# Antibody design against a 4Fe-4S ferredoxin-type protein

Target, a 4Fe-4S ferredoxin-type domain-containing protein from the Terrabacteria group: MSHNGLLINYGWCSGCHSCELACRNAHGIPLEQWGIKLTQVGPFKLSEEQTEWDYVPVPTSLCDLCADRVAEGRKPACVHNCLTQCIEYGPLDELMQSMAAKGKKVTVYLP

Starting Fv (heavy chain HC and light chain LC, each numbered sequentially): VH: EVQLVESGGGVVQPGGSLRLSCVASGFTISDNYINWVRQAPGKGLEWVAFVKGDGSTQYYAESVRGRFTISRDDSKNTVFLQMDSLRPEDTAIYYCAKYNADDDDEPSRAVLQHWGQGTLVTVSS VL: QSALTQPASVSGSPGQSITISCTGTSSEFEYRNRLSWYRQHPGEAPKAIIFDVSKRLSGISNRFSGSKFGNTASLTISGLQAEDEADYYCAALQPKARSLFGGGTKVTVL

Backbone model:
Amino acid sequence: MSHNGLLINYGWCSGCHSCELACRNAHGIPLEQWGIKLTQVGPFKLSEEQTEWDYVPVPTSLCDLCADRVAEGRKPACVHNCLTQCIEYGPLDELMQSMAAKGKKVTVYLP
Amino acid sequence: EVQLVESGGGVVQPGGSLRLSCVASGFTISDNYINWVRQAPGKGLEWVAFVKGDGSTQYYAESVRGRFTISRDDSKNTVFLQMDSLRPEDTAIYYCAKYNADDDDEPSRAVLQHWGQGTLVTVSS
Amino acid sequence: QSALTQPASVSGSPGQSITISCTGTSSEFEYRNRLSWYRQHPGEAPKAIIFDVSKRLSGISNRFSGSKFGNTASLTISGLQAEDEADYYCAALQPKARSLFGGGTKVTVL
């Protein structure tokens, strides 16, 4: 069975929280819960010239890869609404190729 | 209809300060990214800063970081750009602009679809 | 350090087609599709005409088309008209949703 997942190129994430809201609206998720939660790494200095400061969308156990939207031929809500297109959806083998092409600050989530 | 109106431009000496306002109508700033883009006389466009409507996310161009501060007042549907320690190279028309709102059938657009008419800031000694 | 290179000027006669190039230097430019085009008439604010490489904004004539191959995006204006005389800017989305503008191209209608 081919596993589908989400690729998250978090180096590109703007920290806009659109993925959280889109997911909540698509699934009717209650206030104080998240299907995908935006987390923050940093800021902290790595050197005088470099600061680590990233926003990382992290799916939770409530994530079903937007099964209903996908069955209708639509993208997952978080993918659809990502300003920087830092979230991708698909089968694992395609995501691994995309990850290699991006090369840095990228993770893959499998529910 | 969506409108953005800038104000607060003027002439100021180097080292001085100005506060620009961007008043929005026809949409709620809390659901949008509001950007500042400037254009020096006879030059091209330069992105300056943006804020996500709830204030949770703000970014600044390196050329203005530490000198400019973006803020907002939701009750007045207004975004502000506080410009401190102004330099002659900050002389420009300052536009506020926004990305289009999200929409179920189209991805969120990364294009500045709505622009104000701009406000002129002149920094001269 | 990213830069978007556009020619300083392009000219054409009424009825001709012209093409404005926008060349990036980042390897990520080749696979990213958050690229837009703006037109600016003298004394006016910029107006978006193309988003996501090739999609026209509502109300934009089909004489405007966009494409992208490798590190170069192109805006083509067919059936050139006097009103097309303006400055044109490409812009690419950067990490953290910053915008990077090209230097601009002055289009002259002869």
């Amino acid at each position: 069975m081919s596993h589908n997942g989400l690729l998250i190129n978090y180096g590109w994430c703007s920290g806009c929280h659109s993925c959280e809201l889109a997911c909540r609206n698509a699934h009717g998720i209650p206030l104080e819960q998240w299907g995908i939660k935006l987390t923050q790494v940093g800021p902290f200095k790595l050197s005088e010239e470099q600061t680590e400061w990233d926003y990382v969308p992290v799916p939770t156990s409530l994530c079903d890869l937007c099964a209903d939207r996908v069955a209708e031929g639509r993208k997952p809500a978080c993918v659809h609404n990502c300003l920087t297109q830092c979230i991708e959806y698909g089968p694992l083998d395609e995501l691994m190729q995309s990850m290699a092409a991006k090369g840095k600050k990228v993770t893959v989530y499998l529910p | 209809e969506v409108q953005l109106v800038e104000s607060g431009g003027g002439v100021v000496q180097p080292g001085g300060s100005l506060r620009l306002s961007c008043v929005a109508s026809g949409f709620t700033i809390s659901d949008n990214y509001i950007n500042w883009v400037r254009q020096a006389p006879g030059k091209g466009l330069e992105w300056v800063a943006f804020v996500k409507g709830d204030g949770s996310t703000q970014y600044y161009a390196e050329s203005v970081r530490g000198r400019f501060t973006i803020s907002r007042d939701d009750s007045k549907n207004t975004v502000f750009l506080q410009m401190d320690s102004l330099r002659p190279e900050d002389t420009a028309i300052y536009y506020c602009a926004k990305y289009n709102a999200d929409d179920d059938d189209e991805p969120s657009r990364a294009v500045l679809q709505h622009w104000g008419q701009g406000t002129l800031v002149t920094v001269s000694s | 350090q990213s830069a978007l290179t556009q020619p300083a000027s392009v000219s054409g006669s009424p009825g001709q087609s012209i093409t404005i190039s926008c060349t990036g230097t980042s390897s990520e430019f080749e696979y990213r599709n958050r690229l837009s085009w703006y037109r600016q008439h003298p004394g006016e604010a910029p107006k978006a005409i193309i988003f996501d490489v090739s999609k026209r904004l509502s109300g934009i004539s089909n004489r405007f088309s966009g494409s992208k191959f490798g590190n170069t995006a192109s805006l083509t204006i067919s059936g050139l008209q006097a009103e097309d005389e303006a400055d044109y800017y490409c812009a690419a989305l950067q990490p953290k949703a910053r915008s990077l503008f090209g230097g601009g191209t002055k289009v002259t209608v002869l």

All structures and outcomes here are computed, not measured.

## The heavy-chain loops and CDR-L1

How does HC K52→F + HC T57→N + LC E28→V compare with the start?

Prediction: Computed binding goes down sharply. In CDR-H2, K52 lay against target C16 and T57 grazed S14. In CDR-L1, E28 hydrogen-bonded to target W12, which valine's side chain cannot do. No reliable pose emerges, so the cause is unresolved.

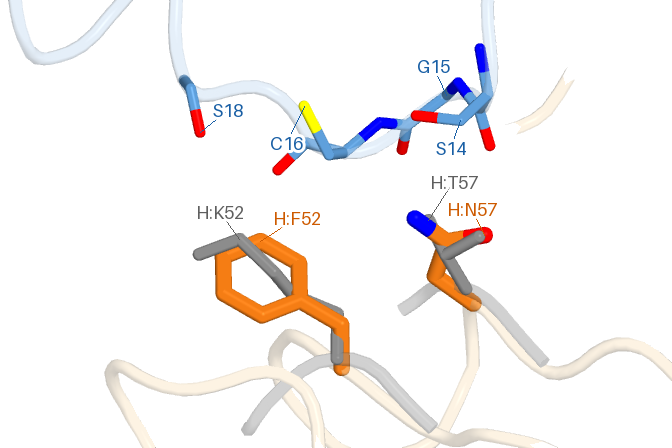
HC K52→F + HC T57→N overlaid on the earlier pose near target S14, G15 and C16, with old side chains gray, new ones orange and target residues blue. Throughout, dashed lines are the polar contacts of just the one model drawn; the text goes by what most predictions agree on, which may be fewer bonds.

What about two aromatic rings, HC S56→F + HC D103→F?

Prediction: The design ranks far lower and cannot be placed confidently. S56 only brushed target G15, and D103 in CDR-H3 had no stable contact, so lost contacts explain little. The rings may be too bulky.

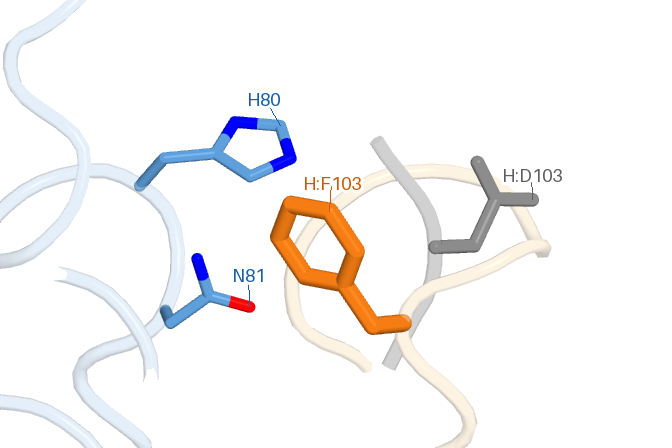
HC D103→F overlaid on the earlier pose near target H80 and N81.

What does HC D54→G + HC P107→G do?

Prediction: The pair is expected to enhance affinity greatly and becomes the working design. P107 rested against target H80, whereas G107 hydrogen-bonds to it through its backbone. Position 54, previously without steady contact, grazes target H17, and HC Y99 now packs against target L83. Flexibility may help the loops settle, though neither glycine is tested alone.

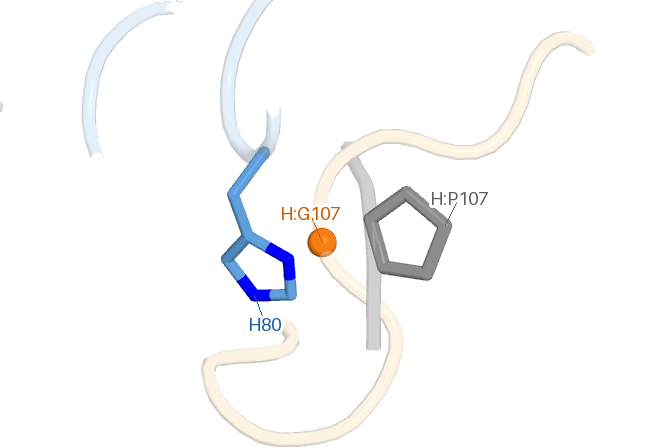
HC P107→G beside target H80.

How does HC D103→H + HC S108→D + LC N33→I fare?

Prediction: It underperforms the working design in silico. S108 hydrogen-bonded to the backbone of target H80 and N81 and packed against N81 and L83; aspartate keeps only the L83 contact. A charge may sit poorly beside that leucine. HC H103 loses a faint touch on target H80, while LC position 33 stays unengaged.

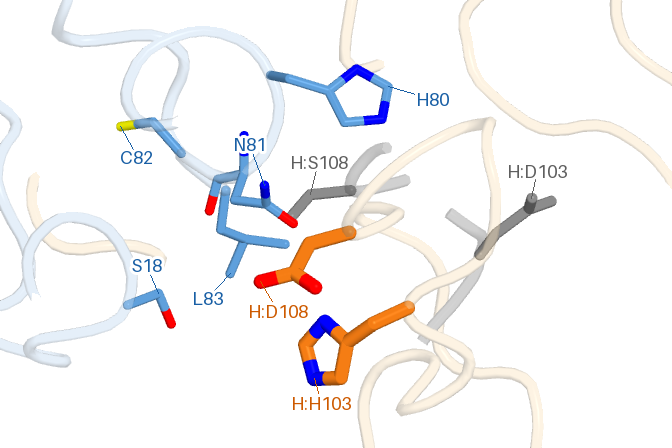
HC S108→D + HC D103→H near target H80, N81 and L83.

## Around target S14 and L83

What follows from HC Y33→R + HC R109→I + LC A97→N?

Prediction: It ranks much lower, with no dependable pose. Y33 in CDR-H1 hydrogen-bonded to target S14 while packing against C16 and L83, a dual role that charged, flexible arginine probably fills poorly. R109 and CDR-L3's A97 made only light contacts, including target L83.

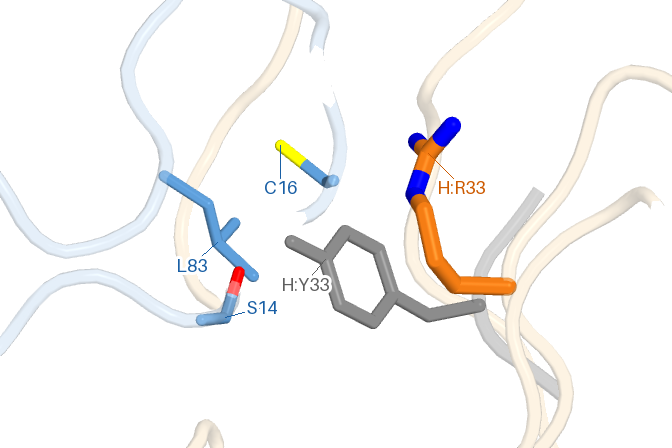
HC Y33→R overlaid on the earlier pose near target S14, C16 and L83.

And HC G53→N + LC R34→Y + LC A97→Q?

Prediction: Computed binding falls steeply, and the pose is uncertain. R34 in CDR-L1 hydrogen-bonded to the backbone of target C82 and L83 and lay against Q85. Tyrosine lacks arginine's multiple donors, a plausible cost, but the other substitutions, at positions with little or no contact, could contribute.

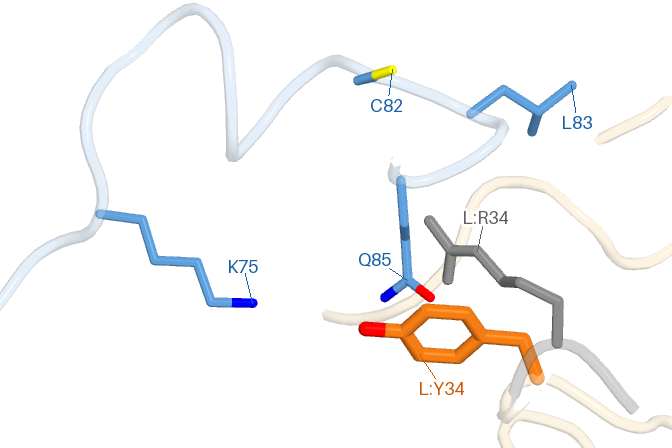
LC R34→Y overlaid on the earlier pose near target C82, L83 and Q85.

Where does HC Y33→S + HC D104→R rank?

Prediction: It ranks far lower, again without a trustworthy pose. Serine keeps a hydroxyl but lacks the reach and ring with which Y33 spanned target S14, C16 and L83. D104→R also reverses the charge of a residue whose backbone bonded to target H80.

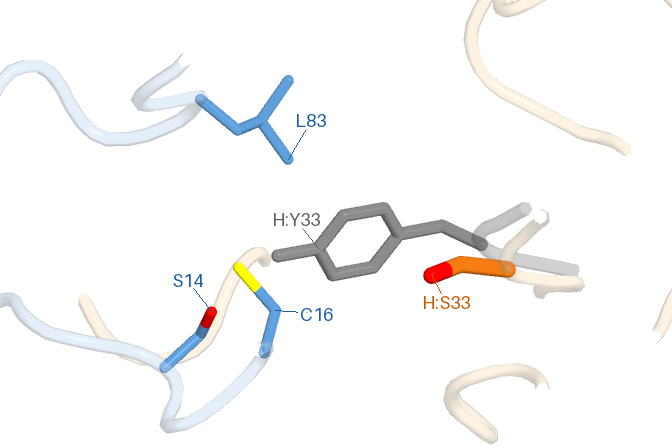
HC Y33→S overlaid on the earlier pose near target S14, C16 and L83.

What happens with HC Y33→I + HC G107→A?

Prediction: The pair is expected to reduce affinity substantially. Isoleucine merely grazes target S14 and L83, suggesting that hydrophobicity alone cannot replace tyrosine. A107 packs against target H80, but the backbone bonds to H80 from HC 104, 107 and 108 all disappear.

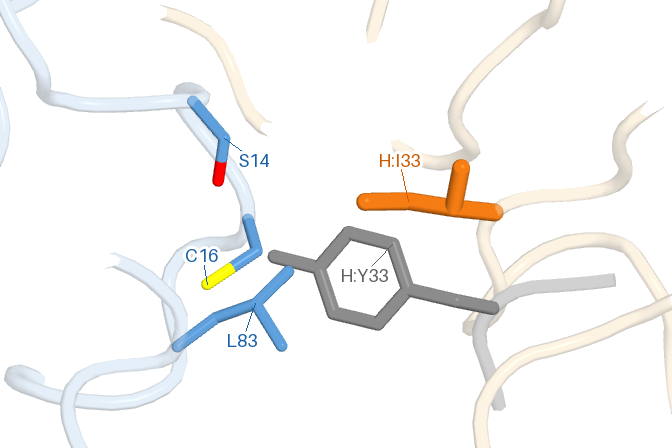
HC Y33→I near target S14, C16 and L83.

## CDR-H3 and the flanking loops

How does HC T57→N + HC S108→P + LC Y31→N compare?

Prediction: It outperforms the working design in silico and replaces it. Where threonine made only glancing contacts, N57 hydrogen-bonds to the backbone of target S14 and G15. P108 gives up serine's hydrogen bonds but still packs against target N81 and L83, perhaps stiffening the loop. LC position 31 trades packing on target K102 for a light touch on A101. The credit cannot be divided.

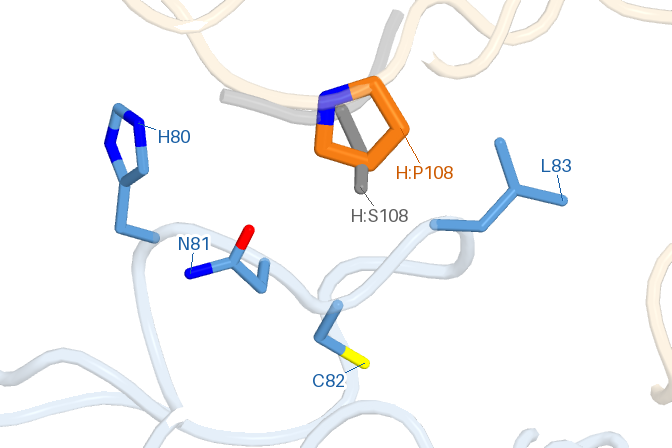
HC S108→P near target H80, N81 and L83.

What comes of HC G107→S + HC P108→G + LC P95→S?

Prediction: Computed binding drops markedly. Both HC positions lose hold of target H80, N81 and L83, and HC Y99 and D104 lose contacts too. LC S95 meets target W12 as proline did. New hydrogen bonds to target S14, S18 and Q85 apparently cannot compensate.

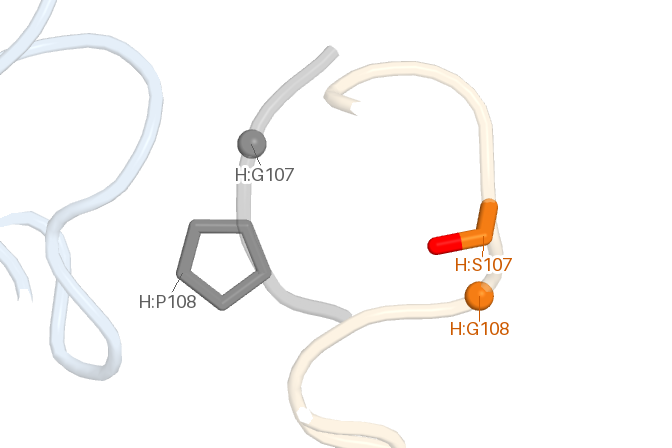
HC P108→G + HC G107→S, with the old binder overlaid on the new pose and no target residue close enough to draw.

What about HC Y59→L + LC P95→F + LC A97→V?

Prediction: The design ranks far lower and has no convincing pose. Y59 in CDR-H2 skimmed target S14 and Y55. In CDR-L3, P95 sat against target W12 and A97 brushed S14, L83 and T84, so larger side chains may crowd this surface.

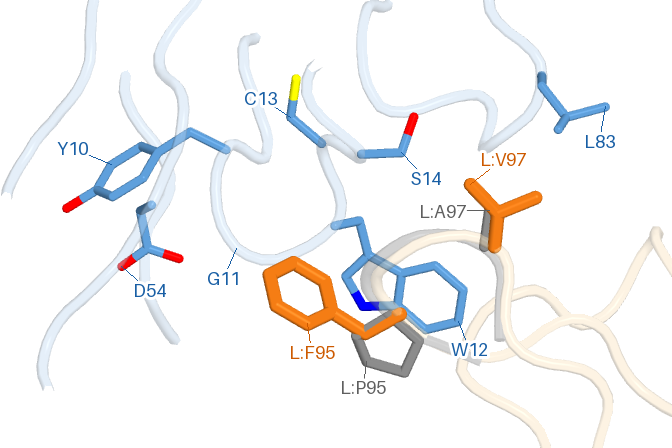
LC A97→V + LC P95→F overlaid on the earlier pose near target W12, S14 and L83.

How does HC D105→Q + HC G107→P fare?

Prediction: Computed binding is essentially unchanged, and the working design stays. Proline packs against target H80, and the backbone bonds from HC 104 and 107 vanish. However, Q105 forms one where aspartate barely made contact. This may compensate, and glycine at 107 appears not to be indispensable.

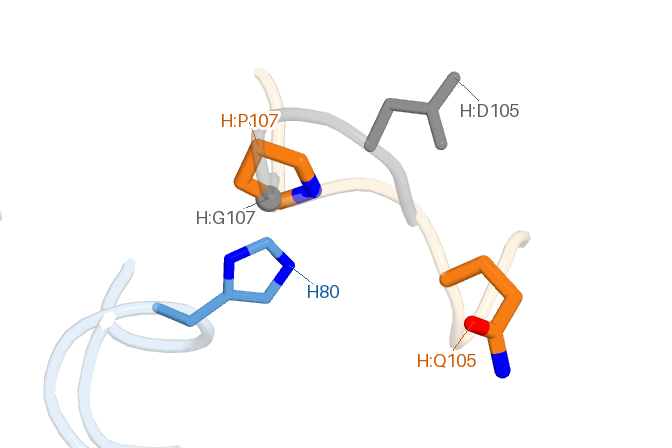
HC G107→P + HC D105→Q beside target H80.

What does HC G107→N + LC R34→K do?

Prediction: It underperforms badly in silico. N107 packs against and hydrogen-bonds to target H80, but HC D104 loses its bond there. Lysine retains the charge and the contact with target Q85, yet misses arginine's bond to the L83 backbone. Either loss could matter.

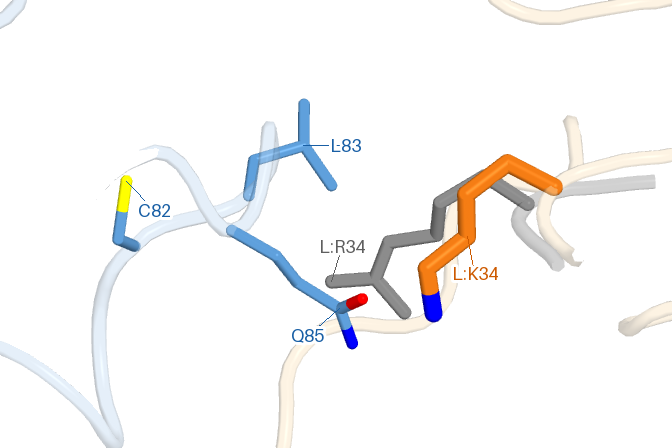
LC R34→K near target C82, L83 and Q85.

## CDR-H2 and CDR-L1

Where does HC K52→H + HC N57→V + LC E28→D rank?

Prediction: It ranks higher and becomes the working design. HC H52 keeps the packing on target C16, and LC D28 that on W12. V57 exchanges asparagine's hydrogen bonds for packing against target G15 and Y55, while HC Y59 gains a bond to the S14 backbone. Nonpolar contact with polar bonding next door may suit this patch, though no substitution is isolated.

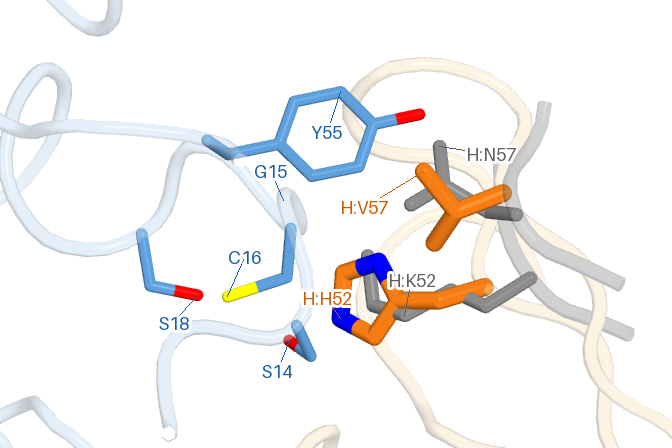
HC N57→V + HC K52→H near target S14, G15, C16 and Y55.

## The whole interface

This last design is the best overall, ranking far above the start with a confidently modelled interface. It carries HC K52→H + D54→G + T57→V + P107→G + S108→P and LC E28→D + Y31→N.

Final sequence: VH: EVQLVESGGGVVQPGGSLRLSCVASGFTISDNYINWVRQAPGKGLEWVAFVHGGGSVQYYAESVRGRFTISRDDSKNTVFLQMDSLRPEDTAIYYCAKYNADDDDEGPRAVLQHWGQGTLVTVSS VL: QSALTQPASVSGSPGQSITISCTGTSSDFENRNRLSWYRQHPGEAPKAIIFDVSKRLSGISNRFSGSKFGNTASLTISGLQAEDEADYYCAALQPKARSLFGGGTKVTVL

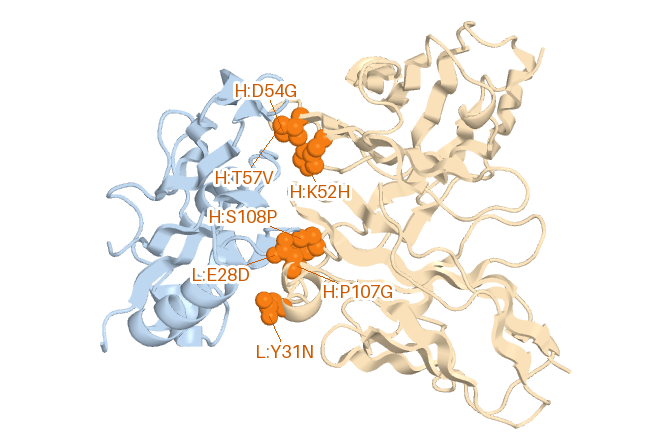
The final complex, target pale blue and binder pale orange, with side chains that differ from the start as orange spheres.

The predictions favor a binder that grips two target stretches, W12–C16 and H80–Q85, although grouped substitutions leave individual contributions uncertain. Tyrosine at HC 33 bridges them, and arginine at LC 34 supplies a donor to the target L83 backbone. HC Y99, P108 and A110 and LC L93 give that leucine uncharged packing partners. Target H80 is served by CDR-H3 backbone hydrogen bonds, with glycine at HC 107 or, about equally, proline alongside Q105.

Along the other stretch, the favored design places histidine, valine and tyrosine at HC 52, 57 and 59. LC D28, R32 and P95 surround target W12, while LC K96 bonds to the target backbone and forms a salt bridge with target D54.

The predictions argue against replacing HC Y33 or LC R34, putting aspartate or glycine at HC 108, enlarging LC A97, or adding phenylalanines around the interface.